A nanobody against the flagellar brake protein YcgR

This site on YcgR from Thauera aminoaromatica poses a mixed chemical problem: hydrophobic side chains on strands and a helix lie among arginines, lysines and aspartates. A binder has to cover the greasy surface while compensating any charged group it takes out of water. All structures and outcomes here are computed rather than measured, and real binding may differ.

Target: MAELSTPSPASPAPLDGGRGDELEKFTLRGARQILQLLQDLITHRGLITAHTGGGHSFMTAVLKVDEERGRVVLDPSPDPQANRRALAAPRLTCVTQLDGIRIQFPLVGLGEGQDKGRPALFAPLPAEMLRLQRREFYRLQVPLAHELSCLLKAEDLARKPVEVSARVIDIGAGGVAVVVPTGAAEFVIGGTLPACRLALPDGEPIELDLEVRNLNRQTQRNGTEQLRVGLRFAALPRAADTRIQRYIFKTERALNAKARGGL

Starting nanobody: QVQLVESGGGMVQPGGSLRLSCAASGFTFSSYAMSWVRRAPGKGPEWVSYISPLGGSTSYADSVKGRFTISRDNAKNTLYLQMNSLKPEDTALYYCARDLDYWESGTFDIWGQGTQVTVSS

Here is the predicted structure of the unmutated complex.
């Protein structure tokens, strides 16, 4: 089996830009704070996934902060094509973790050159860096066998009420993502879906209000079109939160037990 | 226990080639830059070559540029030095070293025992 068979948690993907308001309280913008966090990544030897767009990424590391020139120095990829994609990208979205804290930051203006005779990539210091505890960014990918669904109380094109049973594809502390057939209902970013029902395996469905945060049209391999709808929990009762966290915890333990057995 | 173990040294005639290996254990190899350092008889240590943690950046001392190639296999926790067109001046004990300071040469915290390279007629 190729190295791709080595089990690991899903690689950190960038957090959706449509969640900008929710993430503001975790965003560092002070120059001193940013320098300190970058220095912590250097000291702890953090490995970084740099996303260049189009589904492409490469591994890198912050080698140095050049305070005099106001820039970061990155380890180039040994793959020249990855370096070319990075240099052509309008920005890199860098994602890493430090002691269970997710760190994400943009780099713009990436260039290549040498630092004291050593090839390197350079960019101006980021204007912001995101620091999140695992709970704030983690989304459990729901196993298909669980058949989790959410009954959405939405509207059709004529603004008439419709109920749509949507498959839940991921779930976290702050919301779910679901898929529905294209055209099943009309969704508006920022719109509220009151009194939806989330079906968990153990117990009665949870009644909750959802807010539409993002929409993404997808075409399946068989040509079927569907809509991925990102939904935030608008107000989540404590009992419902407890059930959701219990489901996530139990499912993670079950998936981790299978992964350890496969190692 | 952090360890670096070099191998692949030996005797070779001028113009010959050798490939050195360094097996790393006890630490996350891919998180560290690595260097080769050599010590010729009667002389102090001389930095030879550097490779960045993920292998995208390499550099060489002027005396070995074009003849030596540093590489790493992070999946096997192994550092390499391919030495071609060897000269008598390359005779030395070769060490692999864990490099703590990317931009300042000579900041090494862990060394191997070294492997001897002898180039003579």
């Amino acid at each position: 089996m190729a190295e791709l068979s080595t089990p690991s948690p899903a690689s950190p993907a960038p957090l959706d830009g449509g969640r900008g308001d929710e993430l503001e309280k975790f965003t560092l913008r002070g120059a001193r704070q940013i320098l300190q966090l970058l220095q912590d990544l250097i000291t702890h030897r953090g490995l970084i996934t740099a996303h260049t767009g189009g589904g492409h990424s490469f591994m890198t590391a912050v080698l140095k902060v050049d305070e005099e020139r106001g820039r970061v120095v990155l380890d180039p990829s040994p793959d020249p094509q990855a370096n070319r994609r990075a240099l052509a990208a309008p920005r890199l979205t860098c994602v890493t973790q430090l002691d269970g804290i997710r760190i994400q930051f943009p780099l713009v203006g990436l260039g290549e050159g040498q630092d004291k005779g050593r090839p390197a990539l350079f960019a101006p210091l980021p204007a912001e860096m995101l620091r999140l505890q695992r709970r704030e960014f983690y989304r459990l990918q729901v196993p298909l066998a669980h058949e989790l669904s959410c009954l959405l109380k939405a509207e059709d094109l004529a603004r008439k009420p419709v109920e749509v049973s949507a498959r839940v594809i991921d779930i976290g502390a702050g919301g779910v993502a679901v898929v529905v057939p294209t055209g099943a209902a009309e969704f508006v970013i920022g719109g509220t879906l009151p009194a939806c029902r989330l079906a968990l395996p153990d117990g009665e469905p949870i009644e909750l209000d959802l807010e539409v945060r993002n929409l993404n049209r997808q075409t399946q391999r068989n040509g079927t079109e569907q809509l991925r709808v990102g939904l935030r929990f608008a107000a989540l009762p404590r009992a419902a939160d407890t059930r959701i966290q219990r489901y996530i915890f139990k499912t993670e333990r079950a998936l981790n037990a299978k992964a350890r057995g496969g190692l | 226990q952090v360890q670096l173990v070099e191998s692949g040294g030996g005797m070779v005639q001028p113009g010959g080639s050798l490939r050195l290996s360094c097996a790393a254990s006890g630490f996350t190899f891919s998180s560290y830059a690595m260097s080769w350092v050599r010590r010729a008889p009667g002389k102090g240590p001389e930095w030879v070559s550097y490779i960045s943690p993920l292998g995208g950046s390499t550099s060489y001392a002027d005396s070995v540029k074009g003849r030596f190639t540093i590489s790493r296999d992070n999946a096997k926790n192994t550092l390499y030095l391919q030495m071609n067109s060897l000269k008598p001046e390359d005779t030395a004990l070769y060490y692999c070293a864990r490099d703590l300071d990317y931009w300042e040469s000579g900041t090494f915290d862990i060394w191997g025992q070294g492997t001897q390279v002898t180039v003579s007629s």

Numbering runs sequentially along each chain, not by an antibody scheme. Mutations are always in the binder, and each round is compared with the parent, the best design so far.

Round 1. Status of Y50→W + S52→N + L54→W + L100→W: predicted affinity falls far below the parent's. In the parent's CDR2, Y50 lies against target R118, S52 hydrogen-bonds to target D75, and L54 nestles among target L47, M59 and T60. In CDR3, the L100 backbone bonds to target R45. The mutant has no reliable placement; three tryptophans may be too bulky, but no mutation can be singled out.

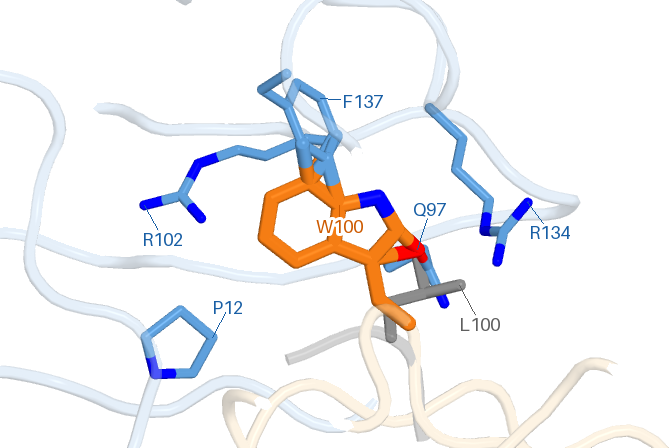
L100→W, with the parent laid onto the new pose: old side chain gray, new one orange, and target residues, including Q97, R102 and F137, blue. Here and below, any dashes link polar atoms that lie close in one sampled model; some don't hold up in repeat predictions, and the text doesn't count them.

Round 2. When introduced into CDR2, S52→H + P53→R + S57→L is predicted to impair binding severely. Besides the S52 bond, the parent has P53 against target L63 and S57 hydrogen-bonded to the target's P119 backbone. No convincing pose remains, perhaps because larger side chains cannot reproduce this close fit.

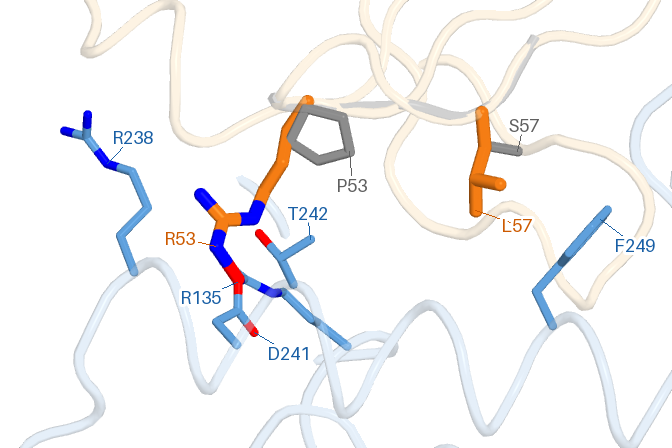
P53→R and S57→L, with the parent overlaid on the new pose, near target R135, R238 and D241.

Round 3. Introducing Y50→T leaves predicted affinity about the same. Threonine hardly reaches target R118, but binder S59 now packs there, and W103 gains contact with target L63 and V73. These gains may offset the lost ring. The parent stays.

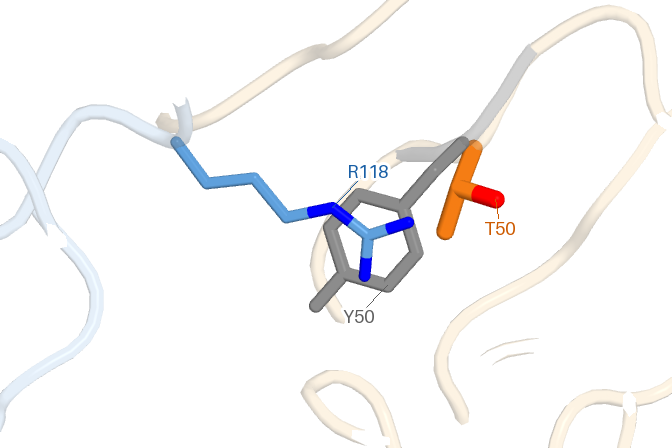
Y50→T beside target R118.

Round 4. For this binder, S31→T + Y50→T + D101→H + E104→D helps predicted binding and gives a new parent. In CDR1, T31 keeps serine's contact with target R45 and adds L47, plausibly through its extra methyl. T50 again only grazes target R118. In CDR3, position 101 has no steady partner before or after, and 104 trades a glancing contact with target K116 for one with R118. T31 is an attractive explanation, but it is not tested alone.

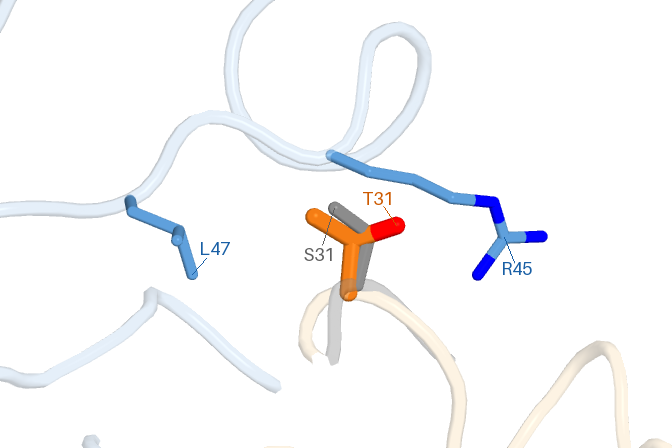
S31→T with target R45 and L47.

Round 5. Status of T50→Y + T58→I + Y102→L: modelled affinity is greatly diminished. The parent's Y102, in CDR3, rests against target L63 and R118 and bonds to R118 through its backbone, whereas T50 and T58 only skim the target. Without a trustworthy mutant pose, the contacts cannot locate the damage.

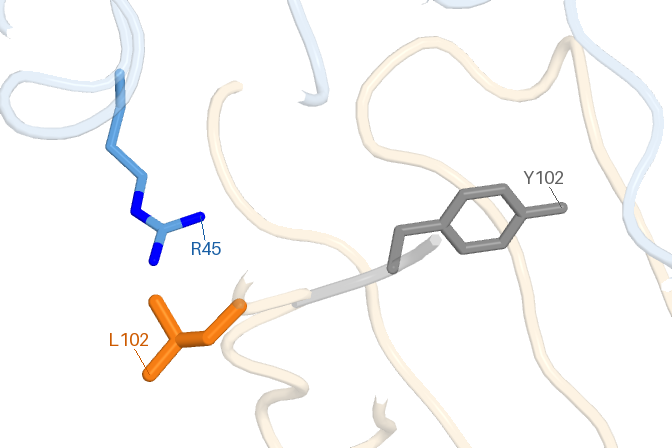
Y102→L near target R45, with the parent overlaid on the new pose.

Round 6. When introduced together, T50→Y + S59→D improves predicted binding, and both are carried forward. The restored ring lies against target R118, while D59 replaces serine's hydrogen bond to that arginine with packing and a salt bridge. An aromatic face and a carboxylate both suit a guanidinium group, and apparently outweigh the loss of binder Y102's backbone bond to it.

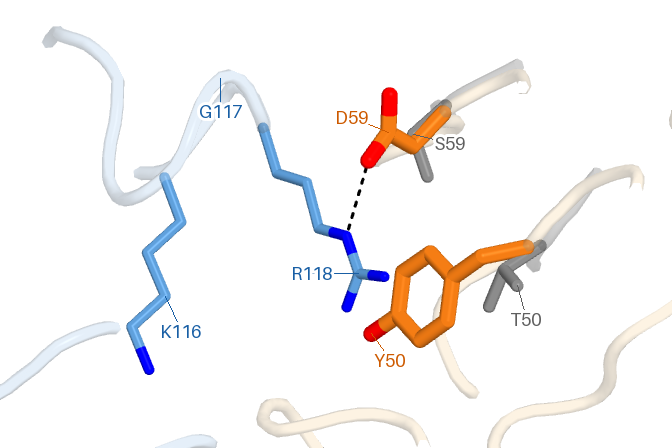
S59→D and T50→Y with target K116, G117 and R118.

Round 7. Introducing S52→A + H101→D + T107→R sharply lowers computed affinity. No dependable pose emerges. In the parent's CDR3, H101 only brushes target R45 and T107 has no steady partner, so suspicion falls on removing the S52 hydroxyl that bonds to target D75.

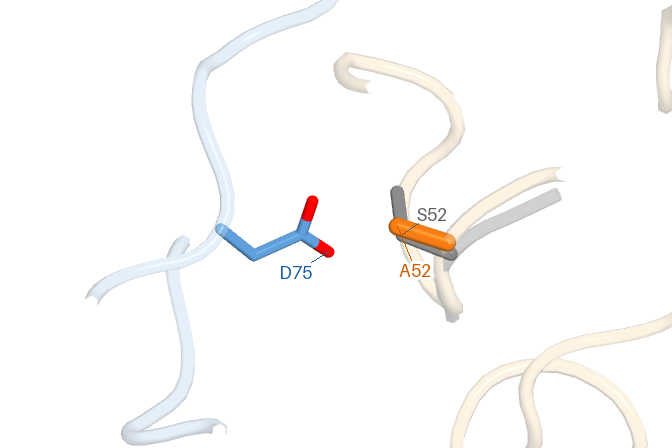
S52→A with target D75.

Round 8. For this binder, P53→Y + D99→G + Y102→S is expected to hinder binding. Y53 exchanges proline's contact with target L63 for R45, L47 and A61, including a hydrogen bond to R45. However, S102 largely gives up tyrosine's packing against target I42, R45 and L63, and binder L54, S57 and W103 also lose contacts. Position 99 stays marginal. Uncovering hydrophobic surface probably costs more than Y53 recovers.

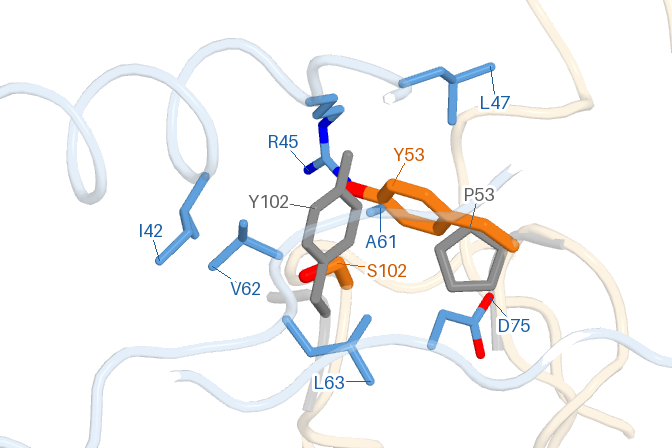
Y102→S and P53→Y among target I42, R45, L47, A61 and L63.

Round 9. Status of G55→V + D59→E: predicted affinity drops steeply. The parent's G55 sits lightly against target D75 and P78, and D59 pairs with target R118; the mutant cannot be placed with confidence. Valine may strain the CDR2 turn, or the longer glutamate may misplace the charge.

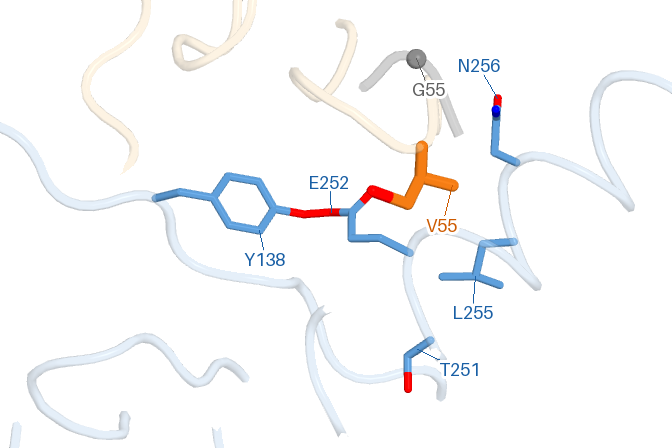
G55→V, with the parent overlaid on the new pose, near target Y138, E252 and L255.

Round 10. When introduced into the parent, T28→D + H101→D + Y102→L + T107→R improves modelled binding, and all are kept. L102 lets go of target R45 but still covers I42 and L63, a reasonable aliphatic match. The other new residues make no steady target contact. Binder G56 gains a backbone bond to target D75, although D104 approaches the like charge of target D115. Credit cannot be assigned, but Y102→L and T50→Y now coexist in an improved design, pointing to T58→I or context in round 5. Similar reasoning strengthens the case against S52→A in round 7.

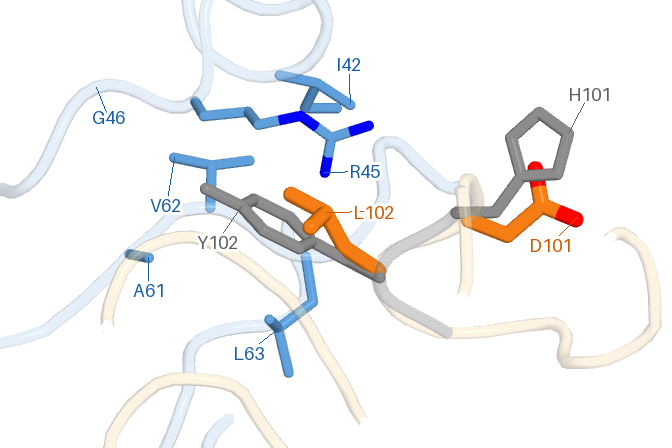
Y102→L and H101→D with target I42, R45 and L63.

Round 11. Introducing W103→D lowers predicted affinity. This CDR3 tryptophan spans target L63, K64, V73, D115, R118 and A120, hydrogen-bonding to D115 and, through its backbone, to R118. Aspartate instead forms a salt bridge with target K116. Binder D101 gains bridges too, but R107 nears target R118, and the G56 and L100 backbone bonds disappear. The new ion pairs seem a poor substitute for the broad indole.

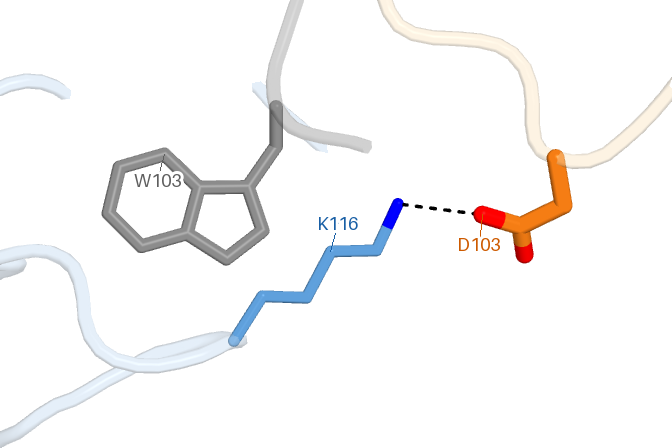
W103→D beside target K116, with the parent overlaid on the new pose.

Round 12. For this binder, D28→T + A33→D strongly hinders predicted binding. Neither CDR1 position steadily touches the target in the parent, and the mutant has no credible pose, so contacts offer no explanation.

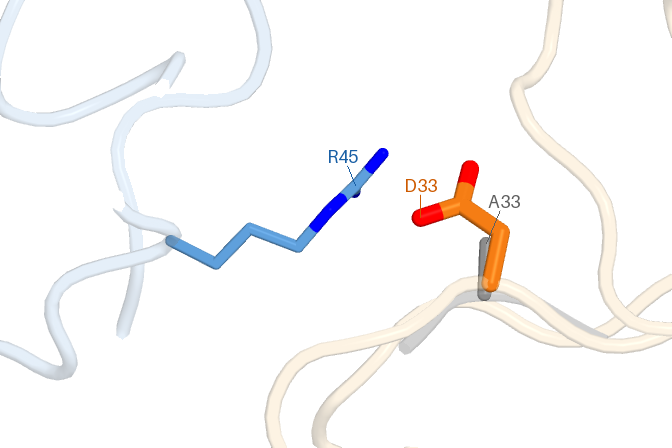
A33→D with target R45.

Round 13. Status of D28→T + A33→Q: computed affinity is diminished, though less drastically. Both positions remain without steady partners. Binder T31 gains a backbone bond to target R45 while G56 loses its bond to target D75, suggesting an indirect shift of the loops.

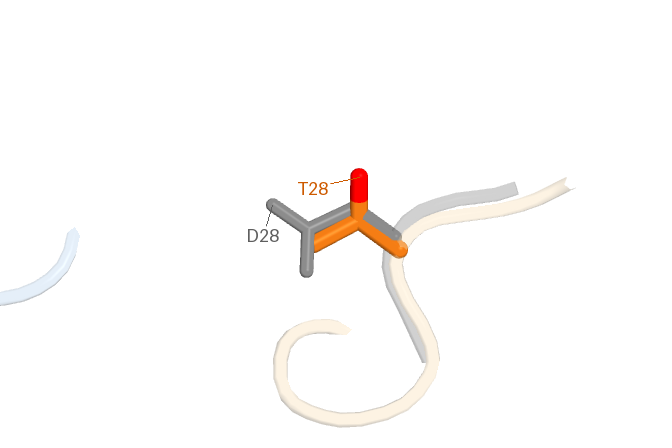
D28→T, with no target residue close enough to draw.

Round 14. When introduced into this binder, D28→T + A33→S is predicted to impair binding greatly. The pose becomes uncertain, though neither position had a steady contact to lose. Size alone cannot explain serine faring worse than glutamine. A33 may support the loops in a way polar residues cannot, but every replacement comes with D28→T, which could share the blame.

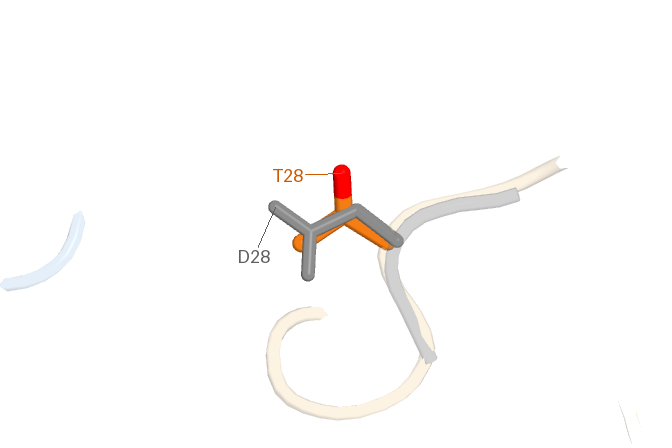
D28→T, without any target residue in drawing range.

The best design comes from round 10, with a confidently modelled interface and far better predicted binding than the start. It carries T28→D + S31→T + S59→D + Y102→L + E104→D + T107→R.

Final nanobody: QVQLVESGGGMVQPGGSLRLSCAASGFDFSTYAMSWVRRAPGKGPEWVSYISPLGGSTDYADSVKGRFTISRDNAKNTLYLQMNSLKPEDTALYYCARDLDLWDSGRFDIWGQGTQVTVSS

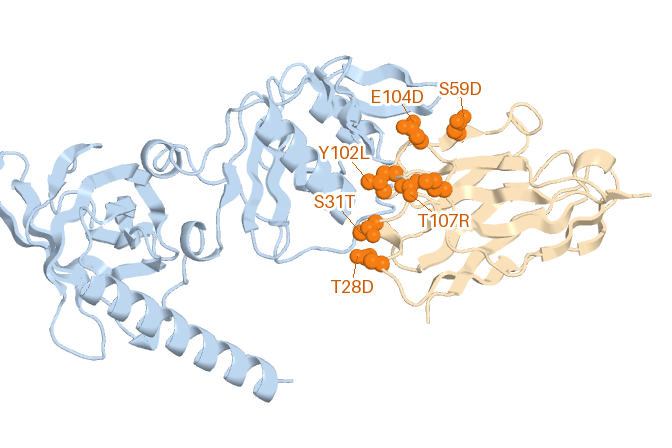
The final complex, target pale blue and binder pale orange, with side chains that differ from the start as orange spheres.

The predictions favor hydrophobic cover with well-placed polar partners. Binder L54 covers target L47, M59 and T60, while P53, L102 and W103 gather around target L63. Tryptophan at 103 has the most direct support, and 102 appears to want a substantial hydrophobic side chain. Target R118 is best served by an aromatic residue at binder position 50 with aspartate at 59, and target R45 by binder T31, Y32 and the L100 backbone. Small hydroxyl side chains at binder 52 and 57 suit target D75 and the P119 backbone. Mostly on the evidence of combined mutations, the predictions argue against crowding CDR2, making A33 polar, or trading broad CDR3 packing for small polar or charged groups.